# An antibody on the loops and strands of uracil-DNA glycosylase

The surface this antibody covers centres on an exposed loop of phenylalanine, proline and threonine side chains, bordered by strands carrying tryptophans and charged residues. It belongs to uracil-DNA glycosylase from Eubacteriales, and the sequence may represent only one domain of the protein.

Target: MTWLTARKGSTGMKKCAFCKHYFDPTFEVIAPKRGMKDVWEYERGVKKPCLLRNNREMQSQMTCPKFEVRI

Starting antibody Fv: VH: EVQLQQSGAELVKPGASVKLSCTASGFSSTGLPIHWVKQRPEQGLEWIGRINPYNGETKYDPKFQGKATITADTSSNAAYLQLSSLTSEDTAVYFCARYLRKGIYWGQGTLVTVSS VL: DIVLTQSPASLAVSLGQRATISCRASESVLSGSSSYLHWYQQKPGQPPKLLIYRVSNLQSGIPTRFSGSGSRTDFTLTINPVEADDVATYYCQQIGENHDAFGGGTKLEIK

Folding the sequences together gives this model.
């Protein structure tokens, strides 16, 4: 299990893990980084459905041109 | 260590409105959604809806369209549930809840009693 | 929107025996890691307590005598063996993109 960091508003956050179309409704794949206001963590390599791609599974670290942030 | 603190019990008359609050404490994120759940006395749980505080986006169960309005205030790390046109059917405990990782964190519940 | 139907509404089980609680969904729940069907225990005056997440995963701190199974439309919570502390109401929940649903609940008693 590998957790990476991304700063809110940066290009590093443009990952499926942070996309509103990535089906992770219980926030298992991303979390705020303890003690850091604008820094989030995400788990690399997790597959969840993309709701814009007929539930095709996407890895959390992949990128998408239709990205819309969910946090 | 994430804690949701809800506002106190309400005693209100039929036809009135009430606004309940849910404030997150501990380490905090304004991007995590808050859910609201209704439980009438000795009855089951009913999902009302949720709000994403980042963009204000809401989703509601159709049963609560027109009855419930969920809002958020990111500066105070709070979410609100407003209930309108109260009837005896609205007498219930109202919980807020938030998912984080593989857990769920519940508020303590707010009792609303609608009485003439 | 998915509707969840729990059965039975109430259940009386002797200490040390097995309790089985059913939850049926009005339409198929997604399979695998996206099967968001949860089980909760609730005692009077308390918020619900998560027992099982995503069908069969035991929440941290929950005894192994609780287990979950099922797929598509049919899901089961099993308590084996039943202990006195298990007197409570149990709920299933489905979590979707736009809507969450709860089952109607099952009240467990010791006979």
């Amino acid at each position: 299990m590998t957790w990476l960091t991304a700063r809110k508003g940066s290009t590093g956050m443009k990952k499926c893990a942070f996309c509103k179309h990535y089906f992770d409704p219980t926030f298992e794949v991303i979390a705020p980084k303890r003690g850091m206001k604008d820094v989030w963590e995400y788990e690399r390599g997790v597959k969840k459905p993309c709701l814009l791609r007929n539930n095709r599974e996407m890895q959390s670290q992949m990128t998408c041109p239709k990205f819309e942030v969910r946090i | 260590e994430v804690q949701l603190q809800q506002s106190g019990a309400e005693l209100v008359k039929p036809g009135a409105s009430v606004k309940l609050s849910c404030t997150a404490s501990g380490f905090s994120s304004t991007g995590l959604p808050i859910h609201w759940v209704k439980q009438r006395p000795e009855q089951g749980l009913e999902w009302i809806g949720r709000i994403n505080p980042y963009n204000g986006e809401t989703k509601y169960d159709p049963k609560f369209q027109g009855k419930a309005t969920i809002t958020a205030d990111t500066s105070s790390n709070a979410a609100y549930l407003q209930l309108s046109s109260l009837t005896s059917e609205d007498t219930a405990v109202y919980f807020c809840a938030r998912y984080l990782r593989k857990g769920i964190y519940w508020g303590q519940g707010t009792l609303v009693t609608v009485s003439s | 929107d998915i509707v969840l139907t729990q059965s039975p509404a109430s259940l009386a089980v002797s200490l040390g025996q097995r309790a089985t609680i059913s939850c049926r969904a009005s339409e198929s729940v997604l399979s695998g890691s996206s099967s968001y069907l949860h089980w909760y225990q609730q005692k009077p005056g308390q918020p619900p307590k998560l027992l099982i997440y995503r069908v069969s995963n035991l929440q941290s701190g929950i005894p192994t005598r609780f287990s979950g199974s099922g797929s598509r439309t049919d899901f089961t919570l099993t308590i084996n063996p039943v202990e006195a502390d298990d007197v409570a109401t149990y709920y299933c929940q489905q979590i979707g993109e736009n809507h969450d649903a709860f089952g109607g609940g099952t009240k467990l008693e010791i006979k």

Every structure and every effect on binding described here is computed, not measured. Antibody residues carry the prefix H: or L: for the heavy or light chain and are numbered sequentially along each; residues without a prefix are the target's. Each mutant is built from and compared with the current lead, initially the starting Fv.

## The central loop and its neighbours

What happens with tryptophan in place of H:Tyr54, phenylalanine in place of H:Arg101, methionine in place of L:Ile95 and leucine in place of L:Gly96? H:Tyr54 rests on Lys8 and Ile71. H:Arg101 lies against Trp3 and Ala31, forms a salt bridge with Glu41 and makes a backbone hydrogen bond with Phe27. L:Ile95 covers Pro25 and Thr26, while L:Gly96 grazes Phe23 and Pro25.

Result: The mutant is expected to be a far weaker binder and is set aside. It cannot be placed reliably on the target, so there are no new contacts to read and no single swap to blame.

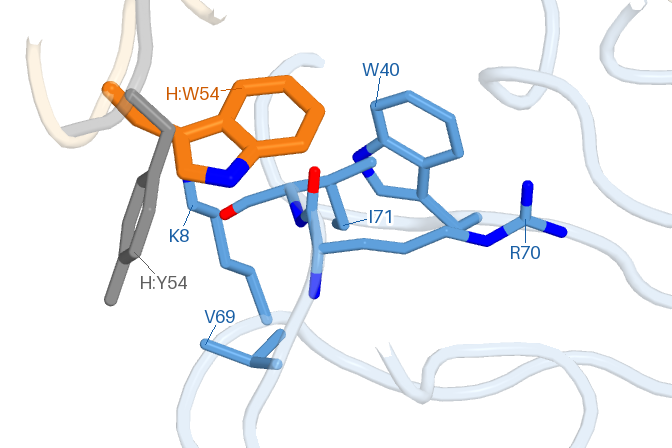
Tryptophan in place of H:Tyr54 is overlaid on the earlier pose near Lys8, Trp40 and Ile71, with the old side chain gray, the new one orange and target residues blue. Dashes in these pictures mark polar contacts in a single prediction; the text follows the consensus of the predictions, so the two can differ.

How does the complex respond to phenylalanine in place of H:Leu32, valine in place of L:Leu30, arginine in place of L:Tyr36 and tyrosine in place of L:Ile95? H:Leu32 touches Phe27 and Trp40, L:Leu30 touches Phe23, and L:Ile95 meets Pro25 and Thr26. L:Tyr36 spans Phe23, Pro25 and Thr26 and hydrogen-bonds to Lys48.

Result: This combination is predicted to destabilize the complex severely and is dropped. Again no trustworthy binding arrangement emerges, and the swaps cannot be judged separately.

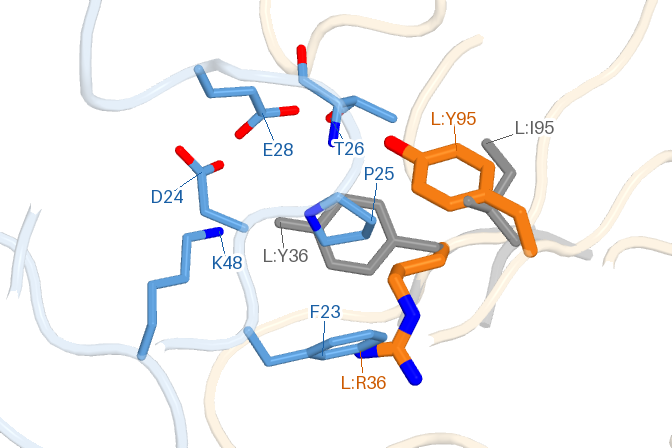
Arginine in place of L:Tyr36 and tyrosine in place of L:Ile95 are overlaid on the earlier pose beside Phe23, Pro25, Thr26 and Lys48.

What about isoleucine in place of H:Pro33, which sits on Phe27, together with phenylalanine in place of H:Tyr99, which sits on Thr26?

Result: The modelled interface is about as good as before, and the current lead stays. Both new side chains keep the same partners. Elsewhere, H:Asn55 gains a hydrogen bond to the Arg70 backbone and L:Tyr36 reaches Glu28, while H:Leu32 leaves Phe27. The hydroxyl of H:Tyr99 appears dispensable in this pairing.

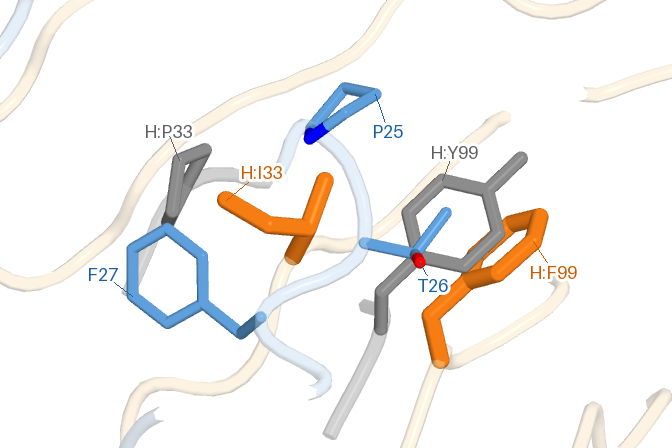
Phenylalanine in place of H:Tyr99 and isoleucine in place of H:Pro33 are shown with Pro25, Thr26 and Phe27.

What does arginine in place of L:Tyr36 do alone? The tyrosine lays its ring across Phe23, Pro25 and Thr26 and hydrogen-bonds to Lys48.

Result: Predicted binding is much weaker, and the swap is discarded. The antibody has no dependable position on the target. Arginine probably cannot reproduce the ring's fit, and it would bring positive charge near Lys48. This swap could by itself account for the outcome of the earlier mutant containing it.

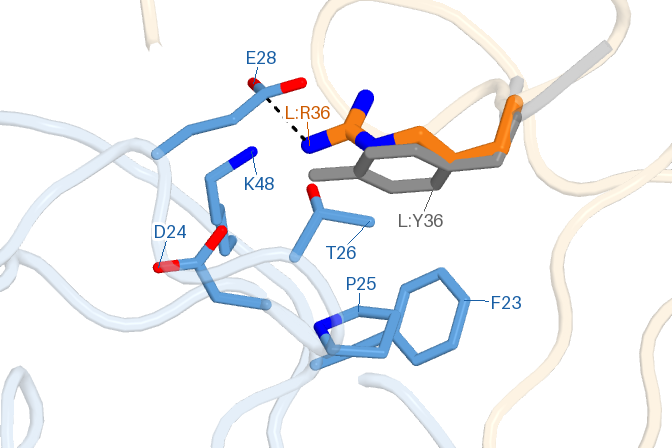
Arginine in place of L:Tyr36 is shown with Phe23, Pro25, Thr26 and Lys48.

## The flanks at Phe23 and Pro32

What follows from valine in place of L:Ser31, a CDR-L1 residue with no lasting target contact?

Result: The swap is predicted to stabilize the complex, and this mutant becomes the current lead. L:Val31 settles against Phe23 and Pro49. L:Leu30 lets go of Phe23, and the backbone hydrogen bond of L:Ser33 moves from Lys48 to Glu57. The likely benefit is that a branched hydrocarbon covers a nonpolar patch that serine leaves unused.

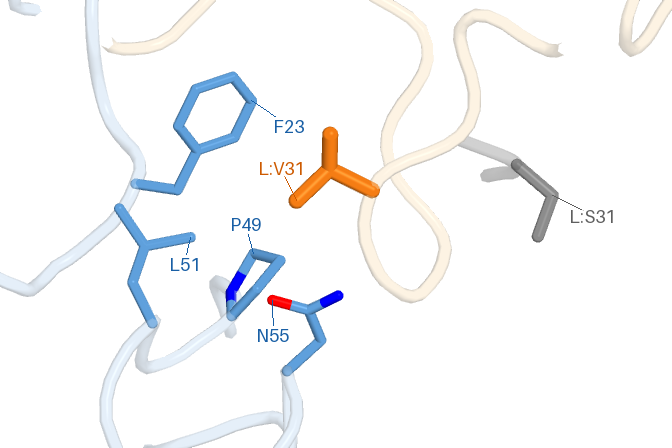
Valine in place of L:Ser31 is shown near Phe23, Pro49 and Leu51, with the old binder overlaid on the new pose.

How does a mutant fare with tyrosine in place of H:Phe27, asparagine in place of H:Ser29, serine in place of H:Gly31 and methionine in place of L:Glu97? H:Phe27 leans on Arg34, H:Ser29 brushes Pro32, and H:Gly31 only skims Trp40 and Ile71. L:Glu97 lies against Phe23 and Leu51.

Result: The modelled interface improves, and all four swaps pass into the current lead. H:Tyr27 keeps Arg34, rests on Pro32 and hydrogen-bonds to that proline's backbone. L:Met97 adds Pro25 to Phe23 and Leu51, and L:Ser34 picks up contact with Phe23. H:Asn29 has no persistent partner, and H:Ser31 remains marginal. The added hydrogen bond and the removal of a charge from nonpolar surroundings are both plausible causes, but neither is tested alone.

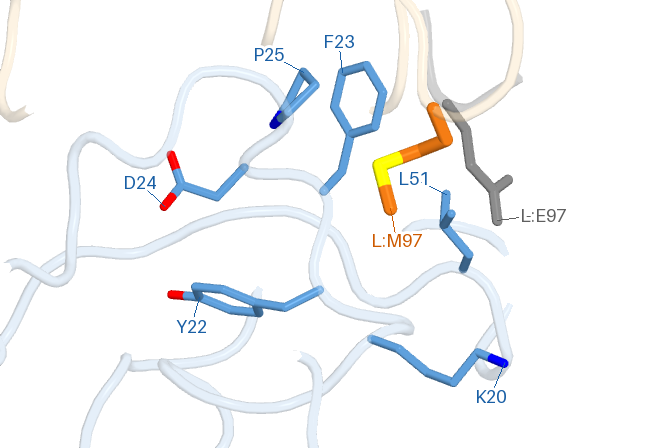
Methionine in place of L:Glu97 is shown with Phe23, Pro25 and Leu51.

## From Thr26 and Trp3 out to the rim

What is the effect of glutamate in place of H:Pro33 and serine in place of H:Tyr99? The old residues cover Phe27 and Thr26, respectively.

Result: This mutant is expected to be a weaker binder and is not kept. The new residues touch the same partners, so the contacts alone do not explain the drop. Since isoleucine and phenylalanine are tolerated here, a charge beside Phe27, the loss of a ring over Thr26, or both may be responsible.

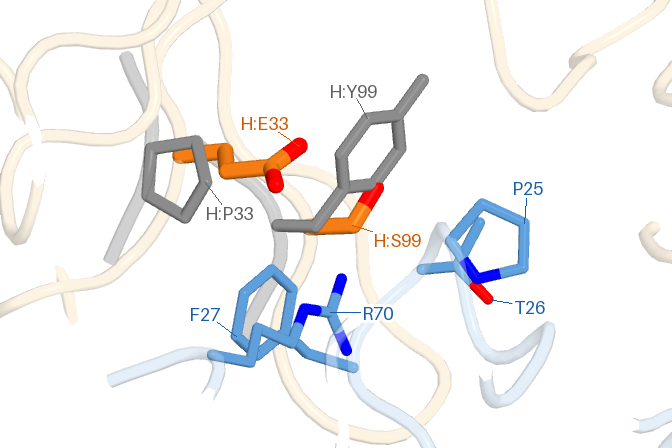
Serine in place of H:Tyr99 and glutamate in place of H:Pro33 are shown with Thr26, Phe27 and Arg70.

What happens with only phenylalanine in place of H:Arg101? In the current lead, this CDR-H3 arginine lies against Trp3 and Ala31 and pairs with Glu41.

Result: The modelled interface deteriorates sharply, so the arginine stays. H:Phe101 loses those partners and merely grazes Phe27, while L:Met97 slips off Pro25. A rigid, neutral ring apparently cannot replace a long side chain that offers both packing surface and a charged tip.

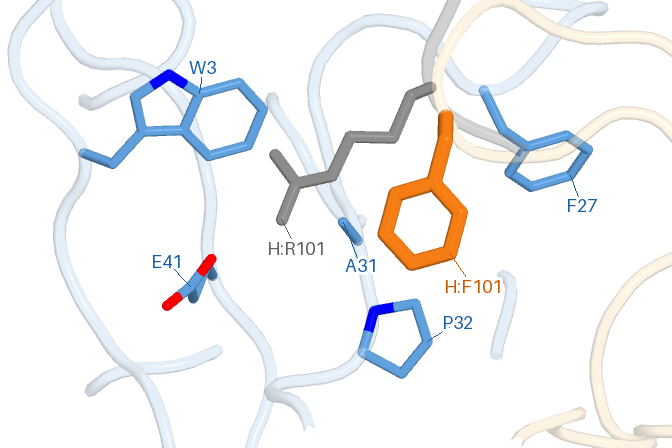
Phenylalanine in place of H:Arg101 is shown with Trp3, Phe27, Ala31 and Glu41.

How much difference does aspartate in place of H:Asn52 make? This CDR-H2 asparagine hydrogen-bonds to the backbone of Arg70.

Result: Predicted binding is essentially unchanged, and the current lead stands. H:Asp52 holds no steady contact, and L:Met97 loses Pro25, but H:Glu57 gains a salt bridge with Lys20. Either the changes offset one another or the original hydrogen bond contributes little.

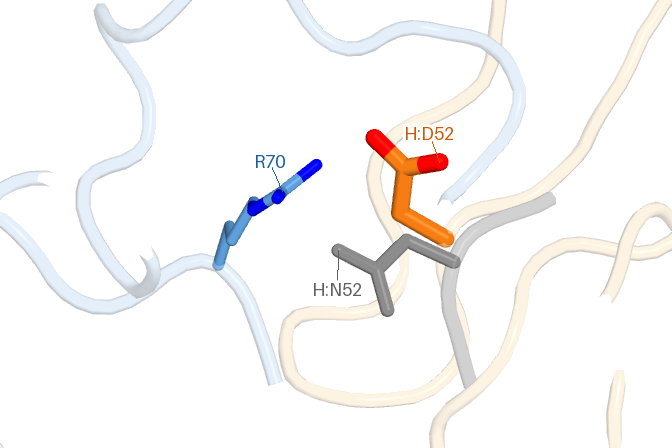
Aspartate in place of H:Asn52 is shown beside Arg70.

What comes of isoleucine in place of L:Val31, which sits on Phe23 and Pro49?

Result: The complex is predicted to be about equally stable, and valine is retained. Isoleucine keeps both partners and reaches Asn55, while the H:Gly26 backbone gains a hydrogen bond to Arg34. Valine seems to cover the useful surface already, so extra contacts need not bring a benefit.

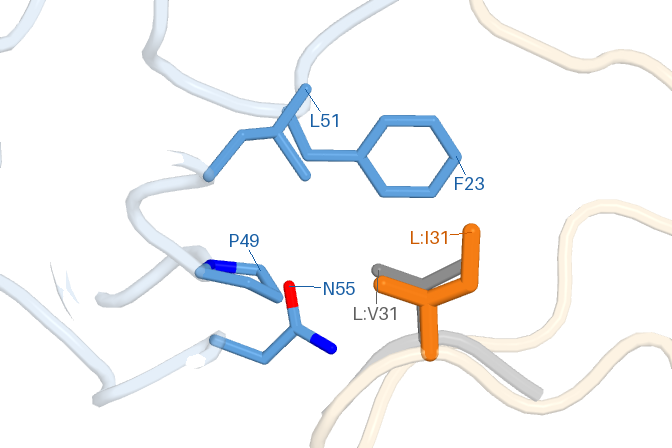
Isoleucine in place of L:Val31 is shown with Phe23, Pro49 and Asn55.

What if isoleucine in place of L:Val31 comes with leucine in place of H:Arg101? The valine meets Phe23 and Pro49, and the arginine meets Trp3, Ala31 and Glu41.

Result: A much weaker binder is expected, and neither swap is adopted. L:Ile31 makes the same contacts as before. H:Leu101 keeps Ala31 and forms backbone hydrogen bonds with Thr26 and Phe27, but gives up Trp3 and the salt bridge. H:Tyr27 also loses its packing on Arg34, and L:Met97 leaves Pro25. Because the isoleucine is neutral alone, the shorter, uncharged leucine is the likely cause.

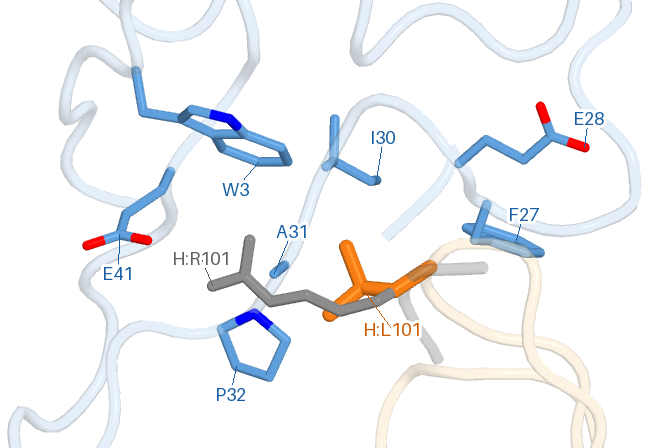
Leucine in place of H:Arg101 is shown with Trp3, Phe27, Ala31 and Glu41.

How do valine in place of H:Pro33 and tryptophan in place of H:Arg101 behave together? The proline touches Phe27, while the arginine engages Trp3, Ala31 and Glu41.

Result: The pair is predicted to destabilize the complex greatly and is left behind. H:Val33 still touches Phe27, and H:Trp101 keeps Trp3 but loses Ala31 and Glu41. H:Tyr54 shifts from Val69 to Trp40, and H:Tyr27 stops packing on Pro32. The swaps are not separated, but the outcome fits a need for arginine that nonpolar bulk cannot meet.

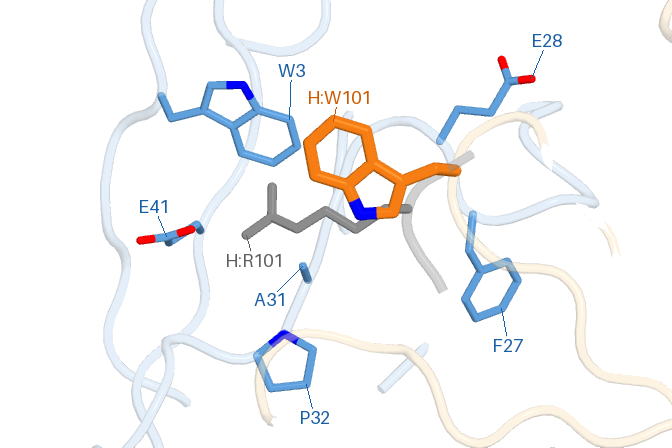
Tryptophan in place of H:Arg101 is shown with Trp3, Ala31 and Glu41.

## The rings of Phe27 and Trp40

What does threonine in place of H:Leu32 do? This CDR-H1 leucine rests against both Phe27 and Trp40.

Result: The modelled interface deteriorates, and leucine remains. Threonine touches both rings too, but being smaller and partly polar, it probably covers them less well.

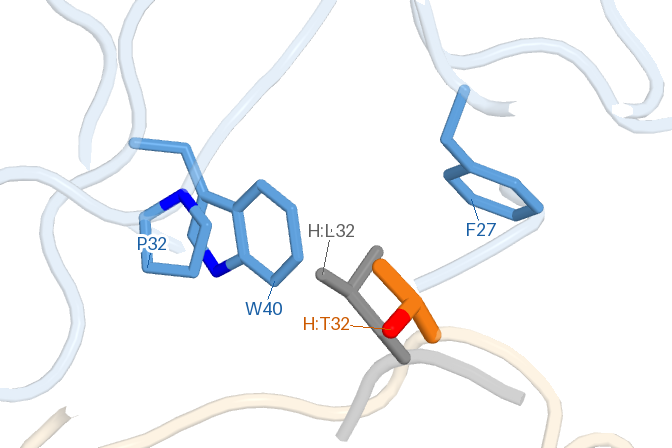
Threonine in place of H:Leu32 is shown with Phe27, Pro32 and Trp40.

And how does isoleucine in place of H:Leu32 fare against the same Phe27 and Trp40?

Result: It is expected to make a weaker binder, so the current lead is unchanged. Isoleucine keeps Phe27 but trades Trp40 for Pro32. H:Glu1 now meets Arg34, while H:Tyr27 stops packing there and L:Met97 leaves Pro25. Threonine and isoleucine both branch next to the backbone, suggesting that leucine's shape matters as well as its nonpolar character.

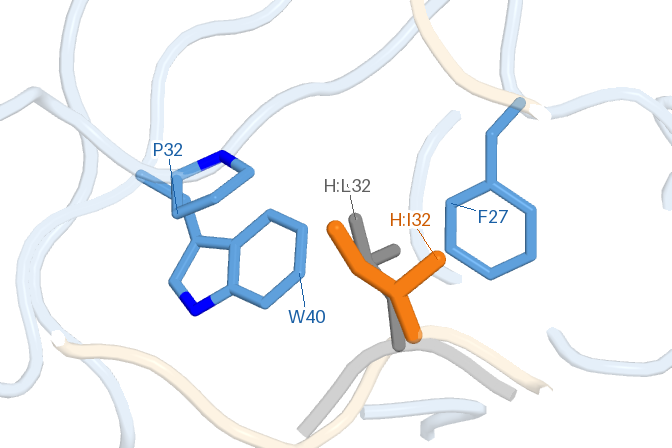
Isoleucine in place of H:Leu32 is shown with Phe27, Pro32 and Trp40.

## The heavy-chain loops and Glu28

What happens with threonine in place of H:Pro53 and proline in place of H:Lys102? H:Pro53 has no regular target partner, and H:Lys102 lies against Glu28.

Result: These swaps are predicted to stabilize the complex, and both enter the current lead. Neither new residue steadily touches the target, so direct contacts do not explain the gain. A change in loop shape or stiffness is possible, though neither swap can be credited alone.

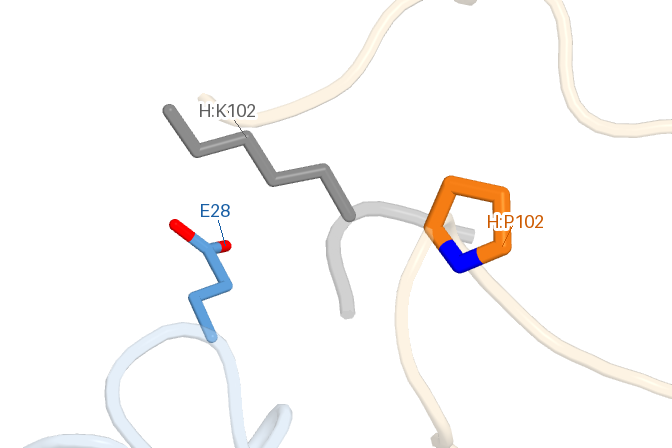
Proline in place of H:Lys102 is shown near Glu28.

## The whole interface

This mutant is the best overall, with a confidently modelled interface and far stronger predicted binding than the starting Fv. It carries H:Tyr27, H:Asn29, H:Ser31, H:Thr53, H:Pro102, L:Val31 and L:Met97.

Final antibody Fv: VH: EVQLQQSGAELVKPGASVKLSCTASGYSNTSLPIHWVKQRPEQGLEWIGRINTYNGETKYDPKFQGKATITADTSSNAAYLQLSSLTSEDTAVYFCARYLRPGIYWGQGTLVTVSS VL: DIVLTQSPASLAVSLGQRATISCRASESVLVGSSSYLHWYQQKPGQPPKLLIYRVSNLQSGIPTRFSGSGSRTDFTLTINPVEADDVATYYCQQIGMNHDAFGGGTKLEIK

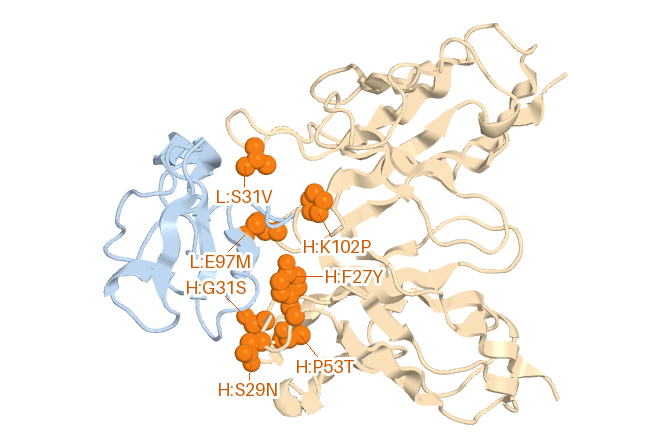
The whole final complex is shown with the target pale blue, the binder pale orange and side chains that differ from the start as orange spheres.

The predictions favor close, largely nonpolar coverage of the loop from Phe23 to Phe27. Tyrosine suits L:36, where it spans that loop and hydrogen-bonds to Lys48. Valine or isoleucine suits L:31, over Phe23 and Pro49, and leucine suits H:32, against Phe27 and Trp40. A nonpolar residue at H:33 and an aromatic ring at H:99 are compatible with Phe27 and Thr26. Tyrosine at H:27 and methionine at L:97 fit their surroundings, although their support comes from a combined mutant.

Arginine is favored at H:101 over every replacement tried. In the final model it still lies on Trp3, but it packs against Glu28 and hydrogen-bonds to its backbone instead of pairing with Glu41, so its value may not rest on one salt bridge.

The changes to avoid, by these predictions, are arginine at L:36, nonpolar replacements at H:101, threonine or isoleucine at H:32, and glutamate at H:33 paired with serine at H:99.